The starting design is an 85-residue, three-helix minibinder that lays its second helix across bacterial electron transfer flavoprotein subunit beta. All structures and changes in binding described here are computed, not measured.

Target sequence: MKFYICIKMVPDVYAPLQIKEGELIMDADRMVLNAYDASAVEEALVLKEKHGGEVEVVCIGPAKASETIRKALAMGADKATHILATGNEDYDSASYAKILSAFFKDKEYDVIGLGKQSQDTDSGLTGSMVAEHLSLPYTTNAVGLEVENGSLVVKRQGDSGQEMIELPTPCAVTCSNDMNDPRIPNLKGIMASKRKPIDQVEISSLGIDEAELQADTKVTSYEEKPARQAGKKYEGEAEEVAREVAQLLDTEANVL

Starting design: SRTVYELFDDPEKREEIRRLVREILRKMDDLVAKHPEAQDQKDGVIFLLQEAFRAAMASGKKDDVFIRHLKDLLRQVEELVREFN

Predicted starting complex, target first:
């Protein structure tokens, strides 16, 4: 089976690290693979190891996203496409879905996998919009995937418990980070990943009207108030307001 | 700047984490000093230190998880050093 896994580079809210003078120190600028997307990659790799096939990752991002892509290749993905962006675009889920759908329009695949949401925006709409654009069978919140007779069998977390859904291929699925613990590559995998191809694609080559890529929705009710901008406070989730000074000092645009 | 060791409350495990990280980095610094072509491997080791820390922070037993990954990475570094010698 051929898997495409859509991945995103996001700020590292858990472990913003760098090496300085032989010590690990906090680095607020670190970017990483979205945790939900990492779970999607892992599950596709488990299926590839079990049944054979190919896993390709697709990432929309600036040149810096090549490190995020290399992680997915080091995990065991076979190849990657890097859809280049400048990093200054105001893209929302609808923007990402339009770009991905334009990319997939002329591709052959069995499964498009996505993380069910992004760590940095908490928007979960990209997968459903891609499936709608491509007229694909689709389900969400997968906590397990299996392949049976050329179909994708999805265990998902539903409202009243876990459900088993069978999707004809080609299909799309969003993955929960509850489905697995993504592998950490080993050093040999990291070195081998440098030889795996990353195809670069310009967004302008996809035949999309640039005006259509403007964000249609802004979450203005969730933007910081002037007082937060001046004092940087949040009433916040208890976990986001974690007592630990490191999280506060490590603030990015994606603050808790 | 702050070090990651401040995030671990258990003094014994914090000290073991510090020791393991320093040993990994020292071995890679020594390797690159003797074999400059190993810089790519050092960059890979630094990446894996970051991934090990991320995995630990995402877990419920962060001290033990980090130590386990650090010990595994140290074994890989020791193997790499033997391959260059």
């Amino acid at each position: 089976m051929k898997f495409y896994i859509c991945i995103k580079m996001v700020p590292d809210v858990y472990a913003p690290l760098q090496i300085k003078e032989g010590e690990l120190i906090m680095d607020a600028d670190r970017m990483v693979l979205n945790a939900y997307d990492a779970s999607a990659v892992e599950e596709a790799l488990v299926l590839k190891e079990k049944h054979g096939g190919e896993v390709e990752v697709v990432c929309i991002g600036p040149a810096k996203a090549s490190e995020t892509i290399r992680k997915a290749l080091a995990m065991g993905a076979d190849k990657a496409t890097h859809i280049l962006a400048t990093g200054n675009e105001d893209y929302d889920s609808a923007s990402y879905a339009k770009i991905l759908s334009a990319f997939f329009k002329d591709k052959e695949y069995d499964v498009i996998g996505l993380g069910k949401q992004s760590q940095d925006t908490d928007s979960g709409l990209t997968g459903s919009m891609v499936a709608e654009h491509l007229s694909l069978p689709y389900t969400t919140n997968a906590v397990g995937l299996e392949v049976e007779n050329g179909s994708l069998v999805v265990k998902r977390q539903g409202d009243s418990g876990q459900e088993m859904i069978e999707l004809p291929t080609p299909c799309a699925v969003t993955c929960s980070n509850d489905m697995n613990d993504p592998r950490i590559p080993n050093l040999k995998g990291i070195m081998a990943s440098k030889r795996k191809p990353i195809d670069q694609v310009e967004i302008s080559s996809l035949g999309i009207d640039e005006a259509e890529l403007q964000a249609d929705t802004k979450v203005t009710s969730y933007e910081e108030k002037p007082a937060r901008q001046a004092g940087k406070k949040y009433e916040g989730e208890a976990e986001e307001v974690a007592r630990e000074v490191a999280q506060l000092l490590d603030t990015e645009a994606n603050v808790l | 700047s702050r070090t990651v060791y401040e995030l671990f409350d258990d003094p014994e495990k914090r000290e073991e984490i510090r020791r393991l990280v320093r040993e990994i980095l020292r071995k890679m610094d020594d390797l690159v000093a003797k074999h400059p072509e190993a810089q790519d491997q050092k960059d890979g080791v630094i990446f894996l230190l970051q991934e090990a820390f991320r995995a630990a922070m995402a877990s419920g037993k962060k001290d033990d998880v980090f130590i386990r990954h650090l010990k595994d990475l140290l074994r890989q570094v020791e193997e790499l050093v033997r391959e260059f010698n």

On one side, the binder's N-terminal loop and first helix meet the target strands spanning Leu17 to Met26, where binder Val4 pairs its backbone with target Leu24. On the other, the second and third helices cover target Leu187, Ile190 and Met191. Binder Glu51 and Arg54 add salt bridges to target Lys71 and Asp12, respectively. This design is the initial template, meaning the best design so far, on which each step is built.

Step 1 mutates Asp40 to Glu and Gln41 to Glu in the binder's second helix. Asp40 forms a salt bridge with target Lys194, and Gln41 rests against target Met191. The variant is expected to bind about as well as the template, which is kept. Glu41 still meets Met191, while Glu40 only grazes Lys194, suggesting that this bridge contributes little.

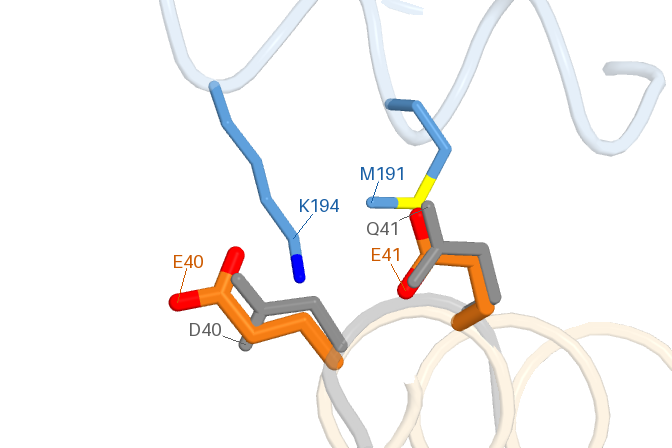
Asp40 to Glu and Gln41 to Glu beside target Met191 and Lys194, with old side chains gray, new ones orange and target residues blue. Only one of the repeated predictions is pictured each time, with dashes for its possible hydrogen bonds; the description keeps to bonds found in a majority of the models.

Step 2 repeats both mutations and adds Arg2 to Lys and Gly44 to Ala. Binder Arg2 brushes target Leu24 through Met26, and Gly44 hardly reaches target Leu187, Ile190 and Met191. This variant is predicted to bind more avidly, and all four mutations enter the template. Lys2 makes a backbone hydrogen bond with Met26, Glu40 bridges to target Lys194, and Ala44 sits against Ile190. Alanine may both steady the second helix and fill a small hydrophobic gap, though its effect is not isolated.

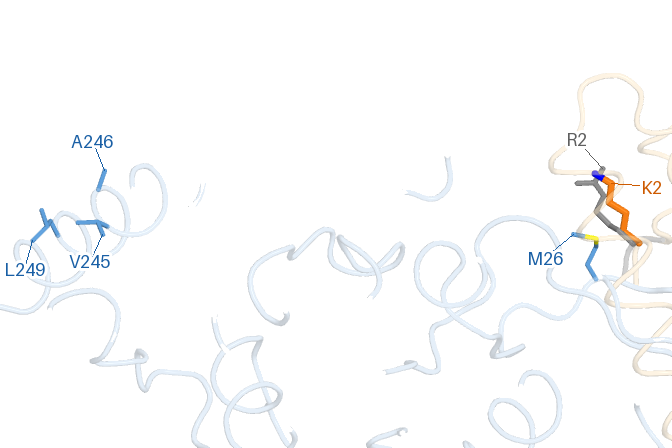
Arg2 to Lys, with target Met26, Val245, Ala246 and Leu249.

Step 3 combines Lys2 to Arg, Glu40 to Asp, Gln50 to Phe and Phe53 to His. The first two restore starting residues. Binder Gln50 hydrogen-bonds to the target's Arg30 and Leu17 backbone, and Phe53 covers target Ala15 and Leu17. With these mutations, the binder is expected to bind much as before, so the template stands. Arg2 and Asp40 keep the bonds to target Met26 and Lys194, and His53 retains Leu17. Phe50 spreads onto target Gln18, Ile19 and Leu24, perhaps trading hydrogen bonds for packing.

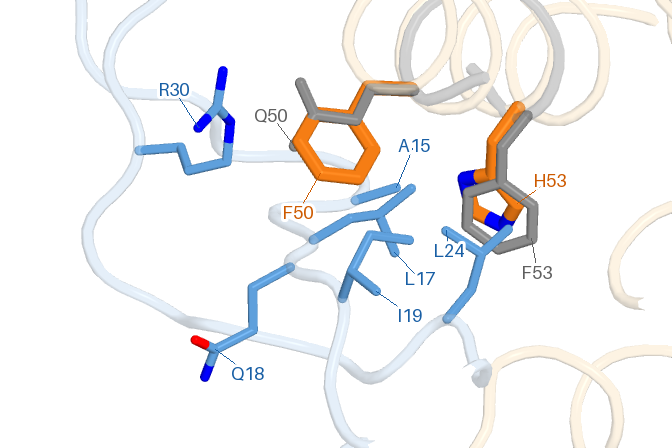
Gln50 to Phe and Phe53 to His among target Ala15, Leu17, Gln18, Ile19, Leu24 and Arg30.

Step 4 examines Leu25 to Met and Glu51 to Gln. Leu25, in the binder's first helix, lies on target Ile19 and Gly22, while Glu51 pairs with target Arg30 and Lys71. Predicted binding is diminished, and both are dropped. Met25 finds no stable partner, Gln51 offers Lys71 a hydrogen bond in place of the salt bridges, and binder Lys2 loses its backbone pairing. Lost charge, poorer packing or both could be responsible.

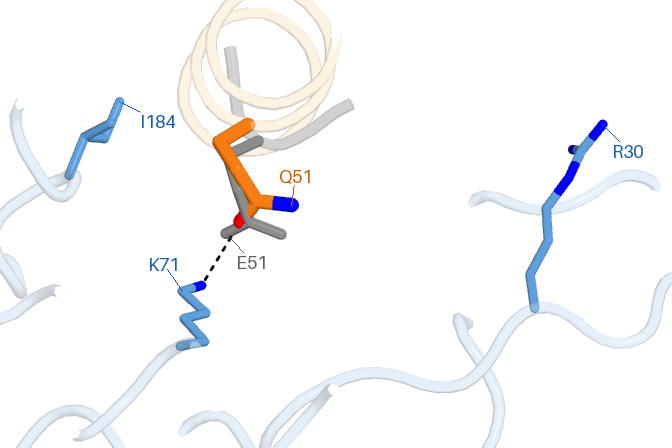
Glu51 to Gln, with target Arg30, Lys71 and Ile184.

Step 5 mutates Val45 to Pro and Glu51 to Tyr, replacing the binder's valine against target Leu187 and its acid beside target Arg30 and Lys71. The variant is predicted to bind far less tightly than the template and is set aside. It has no reliable modelled pose. Proline probably disrupts the second helix, and tyrosine cannot supply the negative charge.

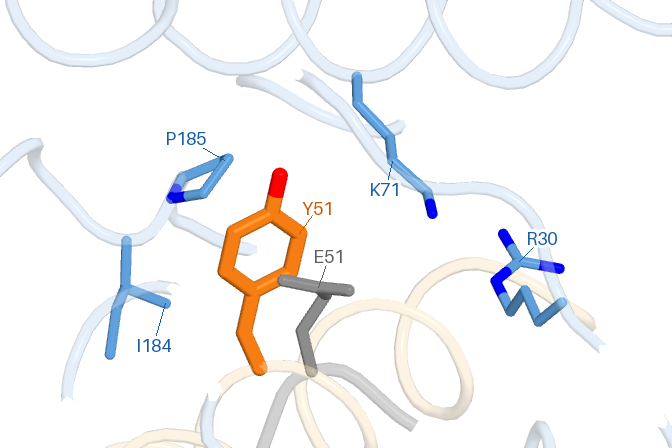
Glu51 to Tyr, with target Arg30, Lys71, Ile184 and Pro185.

Step 6 makes Glu40 to Trp, Leu48 to Ile and Arg54 to Asn along the second helix. Glu40 meets target Met191 and Lys194, Leu48 contacts target Leu187 and Ile190, and Arg54 reaches target Asp12 and Val32. The variant is expected to bind much less avidly and is not kept. It cannot be placed on the target with confidence. Isoleucine's branching near the backbone may spoil the fit, and asparagine cannot replace the salt bridge, but the three effects are inseparable.

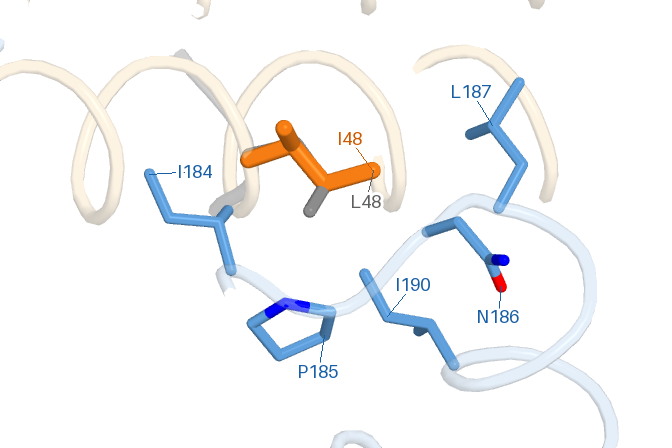
Leu48 to Ile, with target Ile184 through Leu187 and Ile190.

Step 7 revisits two of those binder positions with Glu40 to Gln and Arg54 to Val, the partners of target Lys194 and Asp12. With this pair, the binder is predicted to bind less avidly, leaving the template unchanged. Gln40 still touches target Met191, but Val54 scarcely reaches Asp12 and both bridges are gone. Since weakening the Lys194 contact is tolerated in step 1, losing Arg54 is the likelier cause.

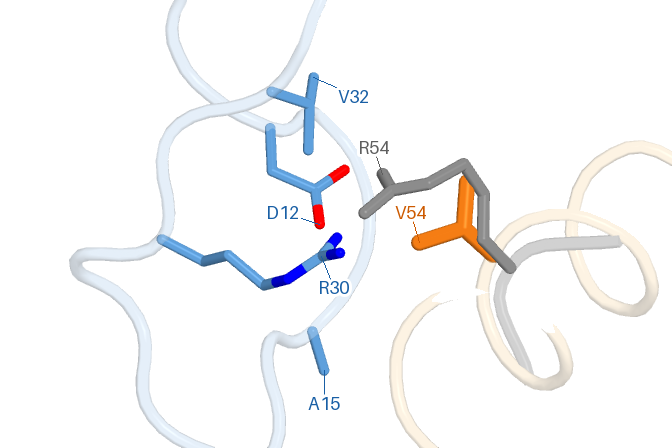
Arg54 to Val, with target Asp12, Ala15, Arg30 and Val32.

Step 8 examines Arg18 to Lys, Glu40 to Met and Met57 to Asp. Binder Arg18 pairs with target Glu23, Glu40 with target Lys194, and Met57 skims target Tyr14 and Ala15. Computed binding is reduced, so none carries forward. Lys18 has no lasting contact, Met40 lies against target Met191 and Lys194, and Asp57 stays marginal. The cost may come from losing both salt bridges or from placing an acid near a largely nonpolar patch.

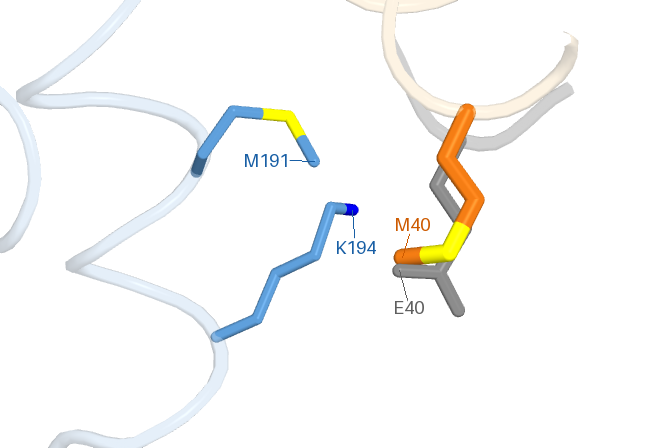
Glu40 to Met beside target Met191 and Lys194.

Step 9 pairs Glu51 to Tyr with Phe53 to Leu. Binder Glu51 bridges target Arg30 and Lys71, and Phe53 lies over target Ala15 and Leu17. The variant is expected to bind far less tightly and is discarded. No dependable pose emerges. Tyr51, shared with step 5, is the main suspect, although it is not tested alone.

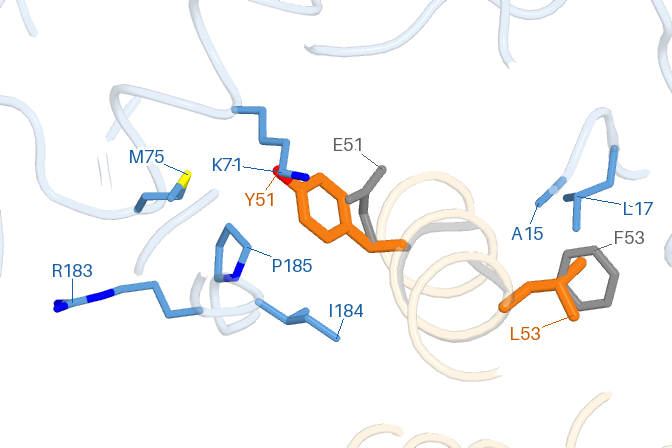
Glu51 to Tyr and Phe53 to Leu laid onto the earlier pose, with target residues including Ala15, Leu17, Lys71 and Ile184.

Step 10 mutates Ile46 to Val and Phe53 to Arg, where the binder touches target Ile19 and the Ala15–Leu17 patch, respectively. The variant is predicted to bind about as well as the template, which remains. Val46 still reaches Ile19, while Arg53 lies along target Tyr14 and Leu17 and hydrogen-bonds to the Ala15 backbone. Position 53 apparently does not need an aromatic ring.

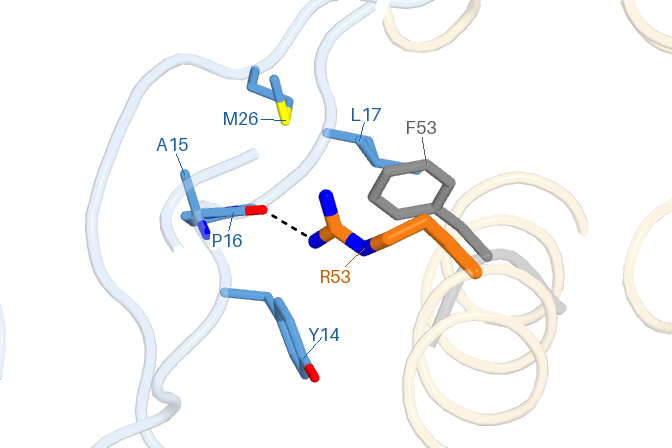
Phe53 to Arg, with target Tyr14 through Leu17 and Met26.

Step 11 makes Tyr5 to His and Arg22 to His. Both binder residues engage target Glu23, by a hydrogen bond and a salt bridge respectively. With two histidines, the binder is expected to bind about as before, and the template is retained. The pose shifts and neither histidine holds a contact, which suggests that these links to Glu23 are dispensable.

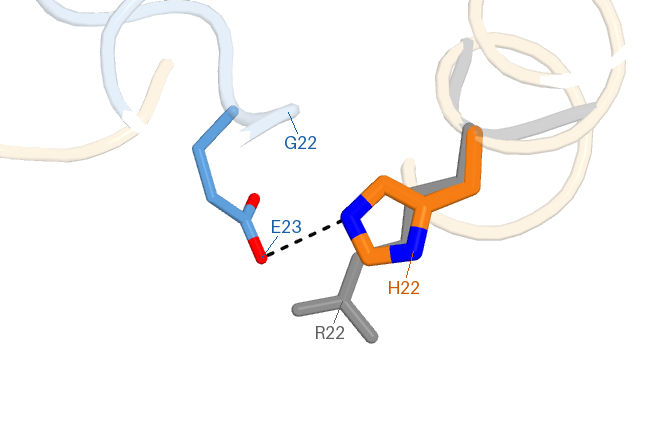
Arg22 to His near target Gly22 and Glu23, with the old binder laid onto the new pose.

Step 12 examines Ala33 to Glu in the binder's first helix, Ala58 to Leu in the second and Gly60 to Glu in the following loop. None of the old residues touches the target consistently. Predicted binding is enhanced, and all three join the template. Leu58 only grazes target Tyr14 and neither glutamate finds a steady partner, so the contacts do not explain the gain.

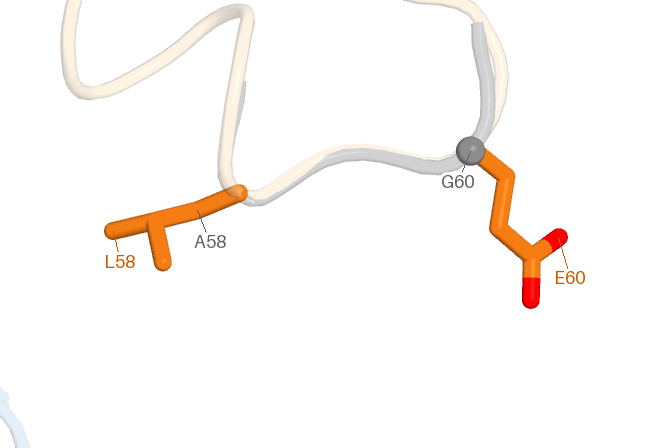
Ala58 to Leu and Gly60 to Glu, with the old binder laid onto the new pose and no target residue near enough to draw.

Step 13 combines Phe53 to Glu with Glu79 to Met and Glu83 to Asp in the third helix. In this template, binder Phe53 and Glu83 lack stable contacts, and Glu79 brushes target Lys188. The variant is expected to bind about as well as the template and is not adopted. Glu53 meets target Ala15 and Leu17 and bridges to target Arg30, while Met79 and Asp83 stay unengaged. The new bridge may merely repay the cost of removing water from its charges.

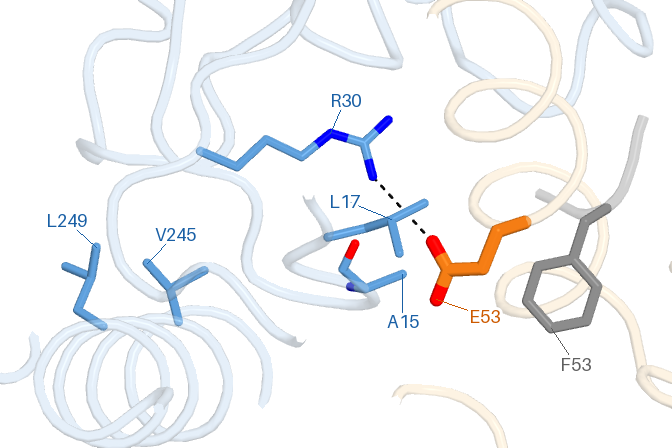
Phe53 to Glu, with target Ala15, Leu17, Arg30, Val245 and Leu249.

Step 14 makes Lys2 to Pro, Arg22 to Glu, Leu48 to Thr and Glu51 to Lys. Binder Lys2 and Arg22 currently hold no steady contact, Leu48 rests on target Leu187 and Ile190, and Glu51 pairs with target Lys71. The variant is predicted to bind far less avidly and is rejected. Its pose is uncertain, but Lys51 would plausibly repel Lys71, and Thr48 would cover less hydrophobic surface.

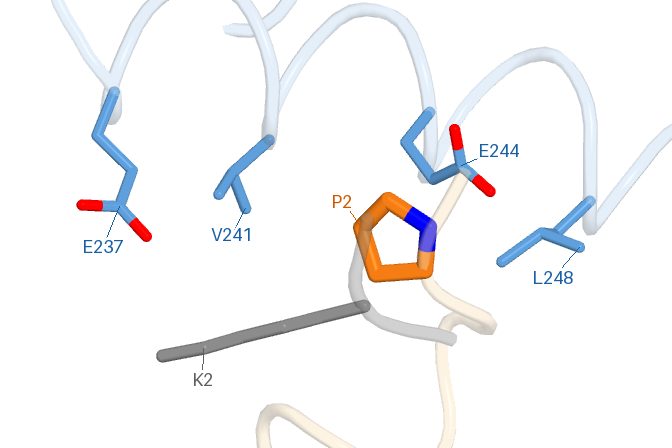
Lys2 to Pro laid onto the earlier pose, with target Glu237, Val241, Glu244 and Leu248.

Step 15 mutates Lys2 to Asn in the binder's N-terminal loop and Val21 to Ala in its first helix, neither in lasting contact with the target. With these mutations, the binder is predicted to bind more avidly, and both are kept. Asn2 restores the backbone hydrogen bond to target Met26, while binder Ala21 and Tyr5 settle against target Leu24. The smaller side chains may let this edge seat more closely, though neither can be credited alone.

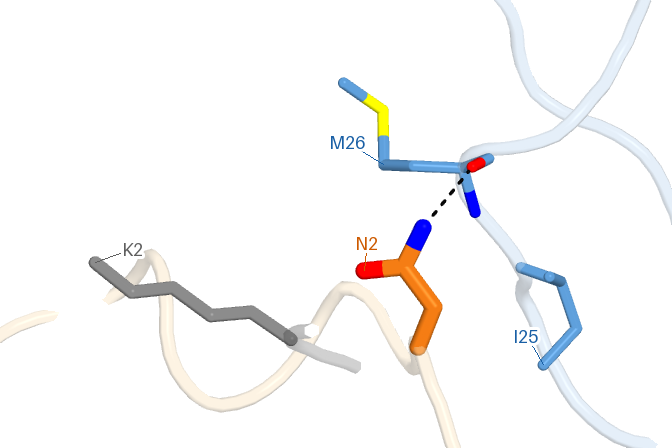
Lys2 to Asn beside target Ile25 and Met26, with the old binder laid onto the new pose.

This variant is the best design overall. It carries Asn2, Ala21, Glu33, Glu40, Glu41, Ala44, Leu58 and Glu60, has a confidently modelled interface, and is predicted to bind far better than the start.

Final design: SNTVYELFDDPEKREEIRRLAREILRKMDDLVEKHPEAQEEKDAVIFLLQEAFRAAMLSEKKDDVFIRHLKDLLRQVEELVREFN

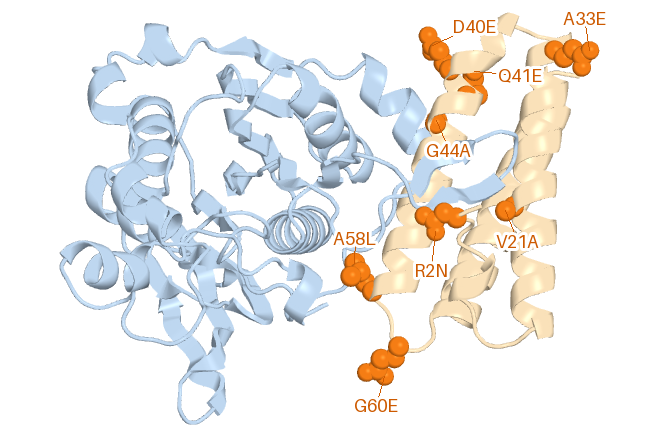
The final complex, with the target pale blue, the binder pale orange and side chains that differ from the start as orange spheres.

The predictions favor an unbroken second helix with an acid at binder position 51 for target Arg30 and Lys71, and arginine at 54 for target Asp12. They also favor nonpolar cover for target Leu187 and Ile190, supplied by binder Ala44, Val45, Phe47, Leu48 and Leu80. Along the target's strands, they favor backbone pairing from binder positions 2 and 4 to target Met26 and Leu24, supported by a small residue at 21 and leucine at 25.

Because every step changes several residues, these preferences are inferences. Binder position 53 accepts histidine, arginine or glutamate, 40 takes either acid, and 5, 22, 46 and 50 show some latitude. The changes to avoid are those that accompany predicted losses, chiefly removing or reversing the charge at 51, replacing Arg54 with a short neutral residue, putting a beta-branched residue at 48, and introducing proline into the second helix.